# Substitutions in a nanobody against a PilZ domain protein

The surface covered by this binder is a run of neighbouring β-strands, where greasy side chains sit among positively charged ones, edged by a loop carrying a negative charge. It belongs to the Type IV pilus assembly PilZ domain protein from Candidatus Omnitrophota, and the binder is a nanobody. Every structure and every outcome described here is computed, not measured in an experiment.

Target sequence: MPRIKTHVPIRYKKLHGGESSEGCGSLSKNISTGGIHFRTNEFISMASRLILEIDLPMLNKPIRAISKVAWIRKAGSSDDYEVGNQFLEISKKDKALLSEYVDSVSLYNNEGTTPTEKK

Starting nanobody sequence: QVQLVESGGGLVQAGDSLRLACAASGITSSIKTMGWFRQAPGKEREYIARILVRVGTAYYADSVKGRYTISRDNAKNTAYLQMNSLKPEDTANYYCAAAEGLVWDGSESEFDYWGQGTQVTVSS

Backbone model:
């Protein structure tokens, strides 16, 4: 699964049994078809589950997934963290859209490395 | 495809409780979210509650928070709506809905499948 560096808007909510919570907004750092890395201003314990809303470019609506926090680390100040997430649940339709996005960015990056021979 | 069948509606008195059920059949493994809506006469259909089927997390509209509970029986592919402290303004046709996606909020457009509805009438 290729992981691409991309900064797309995301929102997330912590999953709680039977409770609702407000979503928090952030930007991704990188994404693959199996997971997403983003920054947050709060600590989130390992094994926490999140529902994610990911605003891929050129889509009319975001894609959605449930994830599990696979790792967390401090990033700068005491309230800044980076969070690696593994997707646990994503609809077939949304996974296909994500795969198309990841493939398109991967192809663009490869093309972006060779056009300079003709200035 | 998915079919949804609601049951448990009827005529009750203010203050009573009632439990609605929504049985899903067909290719139910694709369903990620089940929810309930209602439509009172002359009004637009109103979101009530939803449950993320696999993880079991539930969400509620403010109008019913604290009085209604959505739950699910995985073995039966059935969602339930427990309605307590019913009021005359709860009188409506209640619809079960289901989505193949994870539904973020109560938008009607997020749901793919709909039941026929079951009438709940609350007399004063």
């Amino acid at each position: 699964m290729p992981r691409i560096k991309t900064h797309v808007p995301i929102r997330y909510k912590k999953l709680h049994g039977g409770e609702s919570s407000e979503g928090c907004g952030s930007l991704s750092k990188n994404i693959s078809t199996g997971g997403i890395h983003f920054r947050t201003n709060e600590f989130i314990s390992m094994a926490s589950r999140l529902i994610l809303e990911i605003d891929l470019p050129m889509l009319n609506k975001p894609i959605r997934a449930i994830s599990k926090v696979a790792w967390i680390r401090k990033a700068g100040s005491s309230d800044d963290y980076e969070v690696g997430n593994q997707f646990l649940e994503i609809s077939k339709k949304d996974k296909a859209l994500l795969s198309e996005y990841v493939d398109s960015v991967s192809l663009y990056n490869n093309e972006g490395t060779t056009p300079t021979e003709k200035k | 495809q998915v079919q949804l069948v609601e049951s448990g509606g009827g005529l009750v008195q203010a203050g009573d409780s009632l439990r609605l059920a929504c049985a899903a059949s067909g290719i139910t493994s694709s369903i990620k979210t089940m929810g309930w809506f209602r439509q009172a006469p002359g009004k637009e259909r109103e979101y009530i509650a939803r449950i993320l089927v696999r993880v079991g997390t539930a969400y509620y509209a403010d109008s019913v928070k604290g009085r209604y509970t959505i739950s699910r029986d995985n073995a039966k592919n059935t969602a339930y709506l427990q309605m307590n402290s019913l009021k005359p303004e709860d009188t409506a046709n209640y619809y079960c809905a289901a989505a193949e996606g994870l539904v973020w909020d109560g938008s009607e457009s997020e749901f793919d499948y709909w039941g026929q509805g079951t009438q709940v009438t609350v007399s004063s």

Residues are numbered sequentially along each chain. In the starting model, the nanobody's third binding loop (CDR3) does much of the work. Trp104 lies across target residues Arg11 to Lys13, Ile51 to Glu53 and Arg64, Leu102 covers Arg64 to Ile66, and Glu110 forms a salt bridge with Arg64. CDR1 and CDR2 reach target residues Leu15, Ile66, Glu89 and Ser91. Each round below tests substitutions on the working design, the best found so far.

## Round 1: lysine in place of Arg54, glutamine in place of Trp104

Together, these substitutions greatly reduce predicted binding, and the working design stays as it is. Arg54, in CDR2, packs against the target's Glu89. Trp104 covers its broad strand patch and makes a backbone hydrogen bond to Lys13. With both replaced, the model finds no dependable placement on the target. Glutamine's smaller, polar side chain probably cannot fill tryptophan's place, though the lysine may contribute.

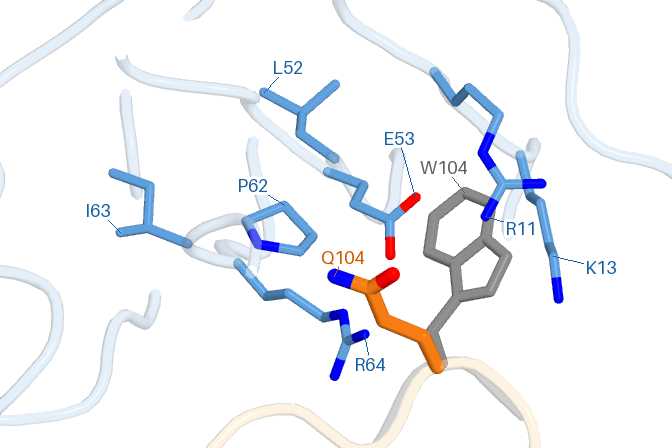
Glutamine (orange) in place of the binder's Trp104 (gray), laid onto the earlier pose, with target residues Arg11, Lys13, Leu52, Glu53, Pro62, Ile63 and Arg64 in blue. Here and below, any dashes link polar atoms that lie close in one sampled model; a bond that most other predictions lack is treated as absent in the text.

## Round 2: aspartate in place of Ser30, glutamate in place of Val55

Predicted binding is improved, and both substitutions are carried forward. Ser30, in CDR1, has no steady contact, whereas Asp30 forms a salt bridge with the target's Lys92. In CDR2, Glu55 keeps valine's packing on Leu15 and Ile66 but sits near the like-charged Glu89. The new pairing of opposite charges at Lys92 may account for the gain, but the two changes are not tested apart.

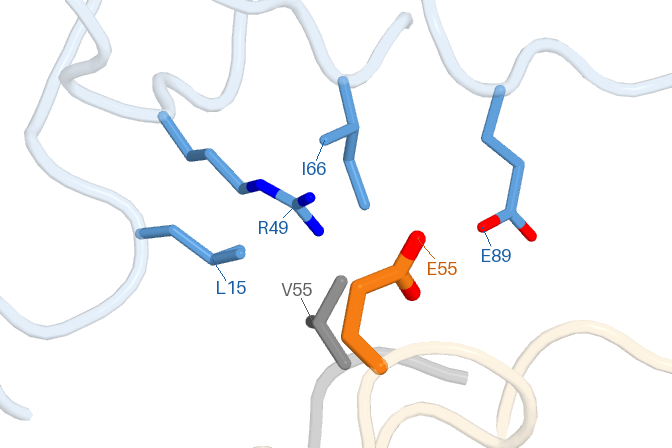
Glutamate in place of the binder's Val55, with target residues Leu15, Arg49, Ile66 and Glu89.

## Round 3: leucine in place of Lys32, alanine in place of Tyr59

This pair is predicted to be helpful and joins the working design. In CDR1, Lys32 has a salt bridge with the target's Glu89 and packs on Ser91; Leu32 keeps only the Ser91 contact. In CDR2, Tyr59 gives up a side-chain hydrogen bond to the backbone of Leu15, along with packing on Gly18 and Glu19, and Ala59 touches nothing steadily. Arg50 also loses a salt bridge with Glu19. So much is lost that the contacts do not explain the improvement.

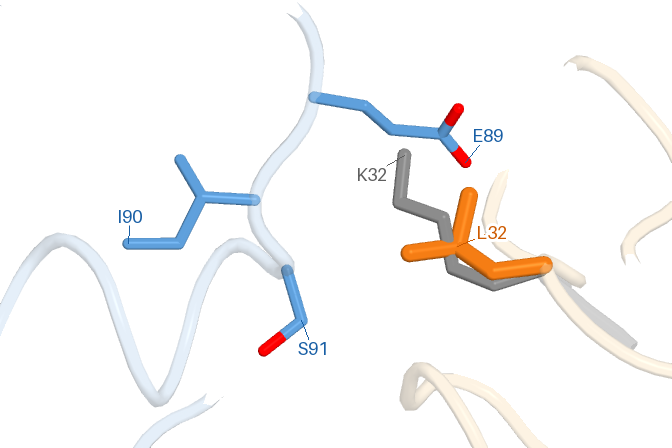
Leucine in place of the binder's Lys32, with target residues Glu89, Ile90 and Ser91.

## Round 4: lysine in place of Leu32, valine in place of Thr57

Affinity is expected to fall, so neither substitution is kept. Lys32 regains its salt bridge with the target's Glu89, and Val57, in CDR2, still packs on Leu15 as threonine does. Arg54 even gains a hydrogen bond to the backbone of Leu88. One possible cost is that the binder's Glu55 again lies close to the like-charged Glu89.

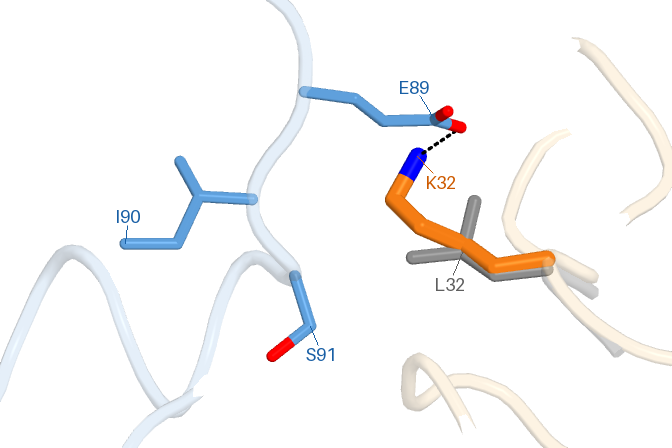
Lysine in place of the binder's Leu32, with target residues Glu89, Ile90 and Ser91.

## Round 5: asparagine in place of Arg50, glutamate in place of Ala59

Predicted binding is essentially unchanged, and the working design is retained. Within CDR2, neither Arg50 nor Asn50 holds a steady contact, and Glu59 only grazes the target's Leu15. Leu102 loses some packing on Glu89. With so little gained or lost, a neutral result is unsurprising.

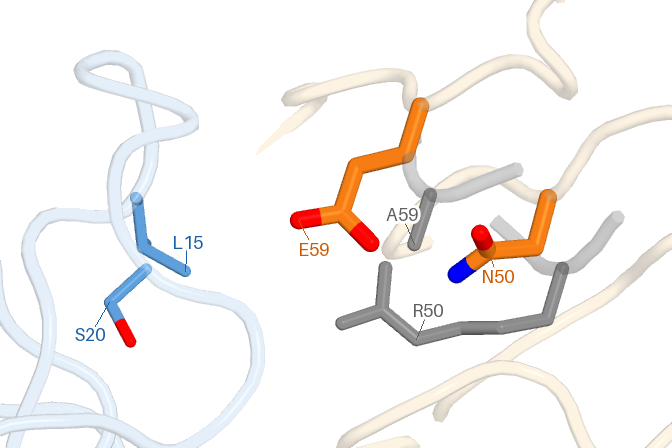
Asparagine in place of Arg50 and glutamate in place of Ala59 in the binder, with target residues Leu15 and Ser20.

## Round 6: methionine in place of Leu52, glutamine in place of Trp104

The combination is predicted to be harmful and is set aside. Met52, in CDR2, shifts its packing from the target's Leu15 to Ile51. Gln104 retains only Ile51 from tryptophan's wide footprint and loses the backbone hydrogen bond to Lys13. The likeliest reason is the lost aromatic surface, although the methionine is not tested alone.

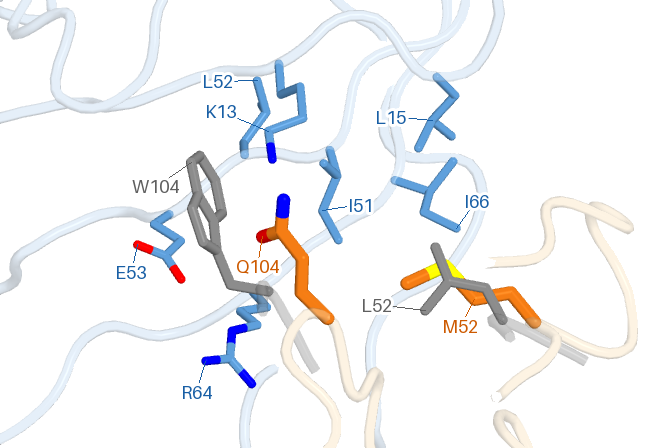
Methionine in place of Leu52 and glutamine in place of Trp104 in the binder, with target residues Lys13, Leu15, Ile51, Leu52, Glu53, Arg64 and Ile66.

## Round 7: histidine in place of Arg50, phenylalanine in place of Ala59

These two CDR2 substitutions are expected to enhance affinity, and both enter the working design. His50, like Arg50, makes no steady contact. Phe59 lightly touches the target's Lys13 and Leu15, where Ala59 reaches nothing. A larger greasy side chain near Leu15 may help, but so slight a contact leaves the gain only partly explained.

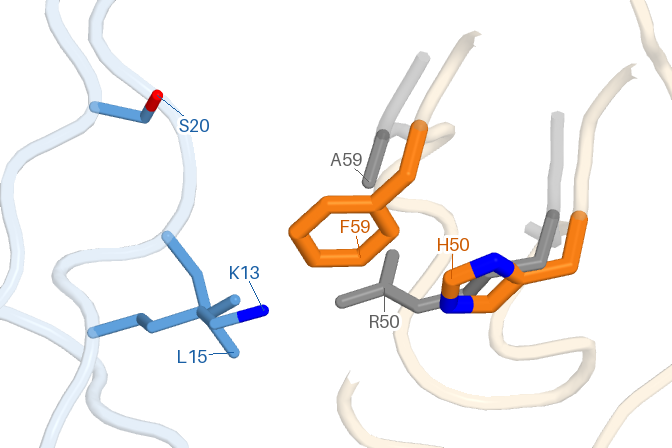
Histidine in place of Arg50 and phenylalanine in place of Ala59 in the binder, with target residues Lys13, Leu15 and Ser20.

## Round 8: glycine in place of Leu32, phenylalanine in place of Arg54

Predicted binding is reduced, and the working design stands. Leu32 now packs on the target's Glu89 and Ser91, while Gly32 merely brushes Glu89. Phe54 continues to pack on Glu89, and nearby Glu55 loses Ile66. Glycine has no side chain to cover the loop, which may explain the drop, though phenylalanine's lack of charge beside Glu89 could also matter.

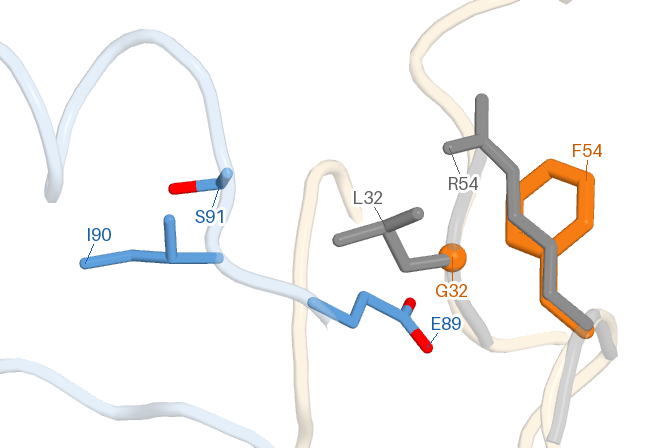
Glycine in place of Leu32 and phenylalanine in place of Arg54 in the binder, with target residues Glu89, Ile90 and Ser91.

## Round 9: asparagine in place of Arg54, tyrosine in place of Phe59

The exchange is predicted to be harmless, but it brings no gain and is not adopted. Asn54 still packs on the target's Glu89 and adds a hydrogen bond to it. Tyr59 keeps a faint touch on Leu15 but loses the one on Lys13, and Leu52 no longer packs on Leu15. The small gains and losses may offset one another.

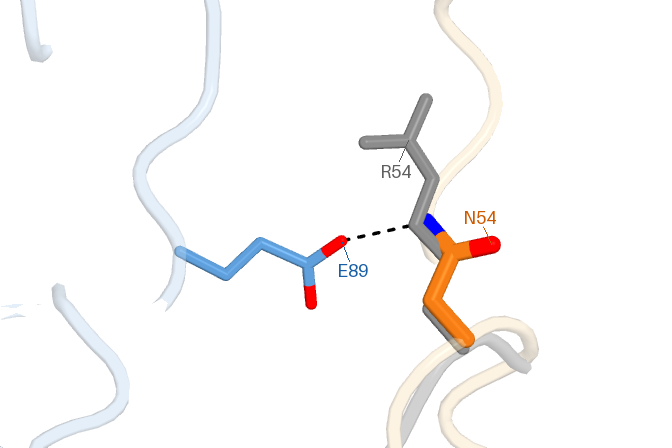
Asparagine in place of the binder's Arg54, with target residue Glu89.

## Round 10: arginine in place of Glu55, proline in place of Leu102

Affinity is expected to decline, and both substitutions are dropped. Glu55 packs on the target's Leu15, His16 and Ile66 and hydrogen-bonds to His16. Arg55 instead lies against Arg49, positive beside positive. In CDR3, Pro102 keeps leucine's packing on Arg64, Ala65 and Ile66 but loses the backbone hydrogen bond to Arg64. Repulsion at Arg49 is a plausible cause, but the proline's share is unknown.

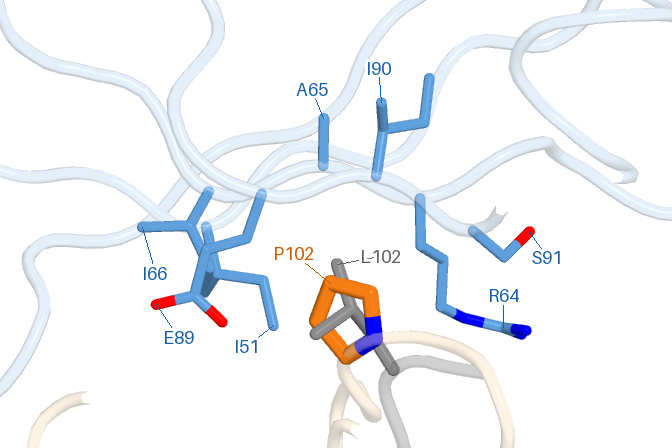
Proline in place of the binder's Leu102, with target residues Ile51, Arg64, Ala65, Ile66, Glu89, Ile90 and Ser91.

## Round 11: histidine in place of Gly101, methionine in place of Leu102

This CDR3 pair is predicted to be harmful, leaving the working design unaltered. His101 trades a faint touch on the target's Ser91 for one on Arg64. Met102 preserves leucine's packing and backbone hydrogen bond, and adds Glu89. Elsewhere, Leu52 loses Leu15 and Glu55 loses Ile66. Those indirect losses may matter, since the contacts at the substituted positions do not explain the result.

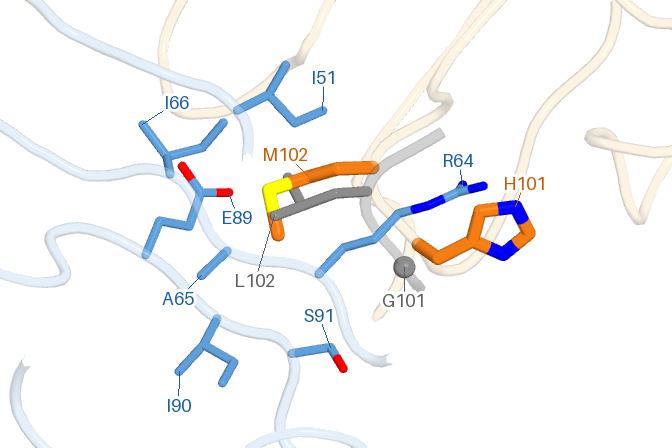
Histidine in place of Gly101 and methionine in place of Leu102 in the binder, with target residues Ile51, Arg64, Ala65, Ile66, Glu89, Ile90 and Ser91.

## Round 12: arginine in place of Leu32, proline in place of Gly101

The model predicts weaker binding, and neither substitution is kept. Arg32 forms a salt bridge with the target's Glu89 and still packs on Ser91. Pro101 loses glycine's faint touch on Ser91, while Glu55 lets go of Ile66 and Trp104 of Arg64. The new salt bridge evidently does not make up for the rest.

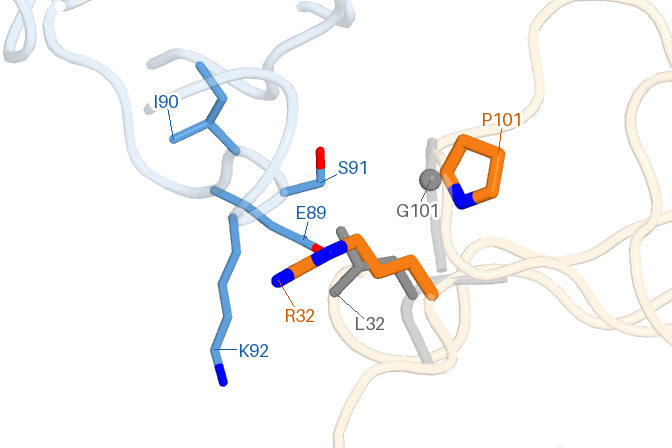
Arginine in place of Leu32 and proline in place of Gly101 in the binder, with target residues Glu89, Ile90, Ser91 and Lys92.

## Round 13: arginine in place of Leu32, tyrosine in place of Thr57

Again the predicted effect is a reduction, and the working design is unchanged. Arg32 pairs with the target's Glu89 but loses the packing on Ser91. Tyr57 still packs on Leu15, yet Leu52 and Glu55 both lose that residue, and Glu55 moves against the like-charged Glu89. Lost cover over greasy Leu15 may outweigh the added charge pairing.

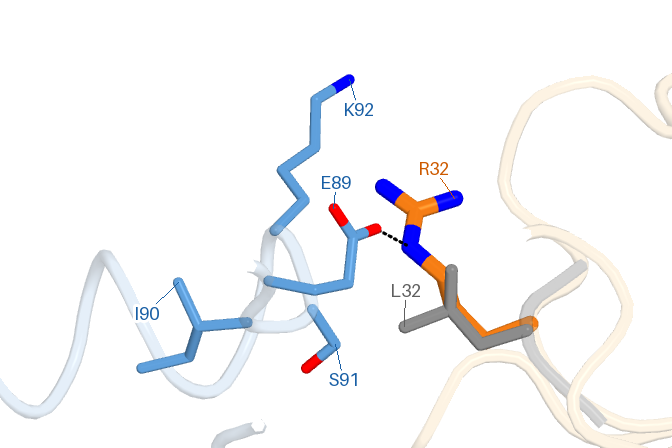
Arginine in place of the binder's Leu32, with target residues Glu89, Ile90, Ser91 and Lys92.

## Round 14: arginine in place of Glu100, arginine in place of Val103

Predicted binding suffers, so both CDR3 substitutions are rejected. Glu100 gives up a faint touch on the target's Ser91, and Arg100 finds no steady partner. Val103 lightly touches Ile51 and Arg64, whereas Arg103 brings a like charge close to Arg64. Leu102 also loses its backbone hydrogen bond there. Added positive charge beside Arg64 is a likely contributor.

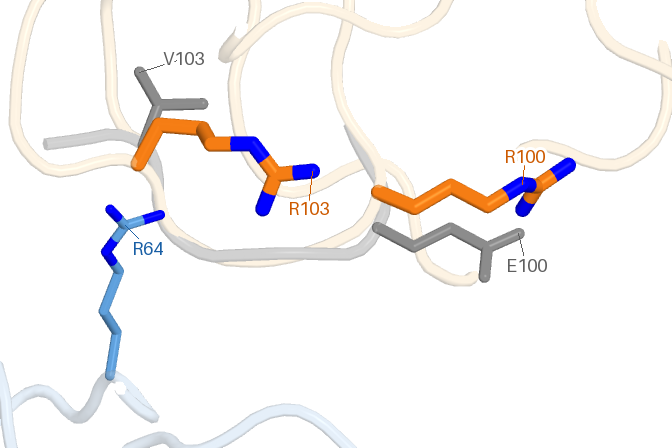
Arginines in place of Glu100 and Val103 in the binder, with target residue Arg64.

## Round 15: glutamine in place of Thr57, glutamate in place of Trp104

The predicted loss of binding is large, and the working design is kept. Gln57 packs on the target's Leu15 and His16 and gains hydrogen bonds to His16. Glu104 forms salt bridges with Lys13 and Arg64 but sits near the like-charged Glu53, and tryptophan's broad packing is gone. Charge pairing probably cannot replace that aromatic surface.

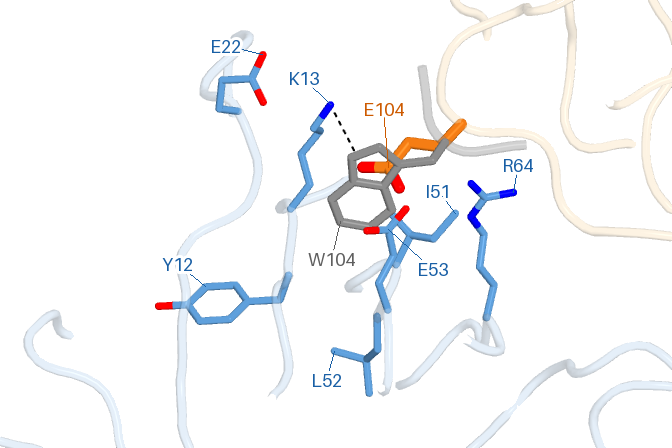
Glutamate in place of the binder's Trp104, with target residues Tyr12, Lys13, Glu22, Ile51, Leu52, Glu53 and Arg64.

## The best design and what this target wants

The best design overall is the one reached in round 7, predicted to bind far better than the start. It carries Asp30, Leu32, His50, Glu55 and Phe59.

Best design sequence: QVQLVESGGGLVQAGDSLRLACAASGITSDILTMGWFRQAPGKEREYIAHILVREGTAFYADSVKGRYTISRDNAKNTAYLQMNSLKPEDTANYYCAAAEGLVWDGSESEFDYWGQGTQVTVSS

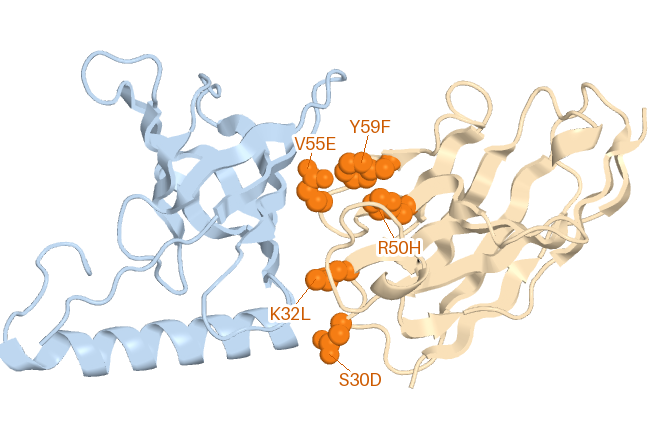
The whole modelled complex, with the target in pale blue, the binder in pale orange and the side chains that differ from the start as orange spheres.

The predictions favor a large aromatic at position 104, spread over the target's strands from Arg11 to Lys13 and Ile51 to Glu53. Glutamine and glutamate there appear only in losing pairs, even when glutamate gains salt bridges. At 102, leucine serves best beside Arg64 to Ile66; proline and methionine both accompany losses, though never alone. Glu110 pairs with Arg64 throughout the working designs and is never varied.

At 32, greasy leucine is favored over lysine, arginine and glycine. A salt bridge to Glu89 looks like a poor reason to give it up, although every comparison includes a second substitution. Leu52 and Thr57 both cover Leu15, and their replacements occur only in losing pairs. Position 54 keeps contact with Glu89 as arginine, while asparagine seems tolerated. Phe59 arrives with a gain, but its contact is light.

Glutamate suits 55, near His16, while arginine there faces Arg49. Asp30 arrives with a gain too, but its salt bridge to Lys92 is not among the steady contacts of the best model. Above all, the predictions advise against trading Trp104 for a smaller polar or charged side chain, and against placing new positive charge near Arg49 or Arg64.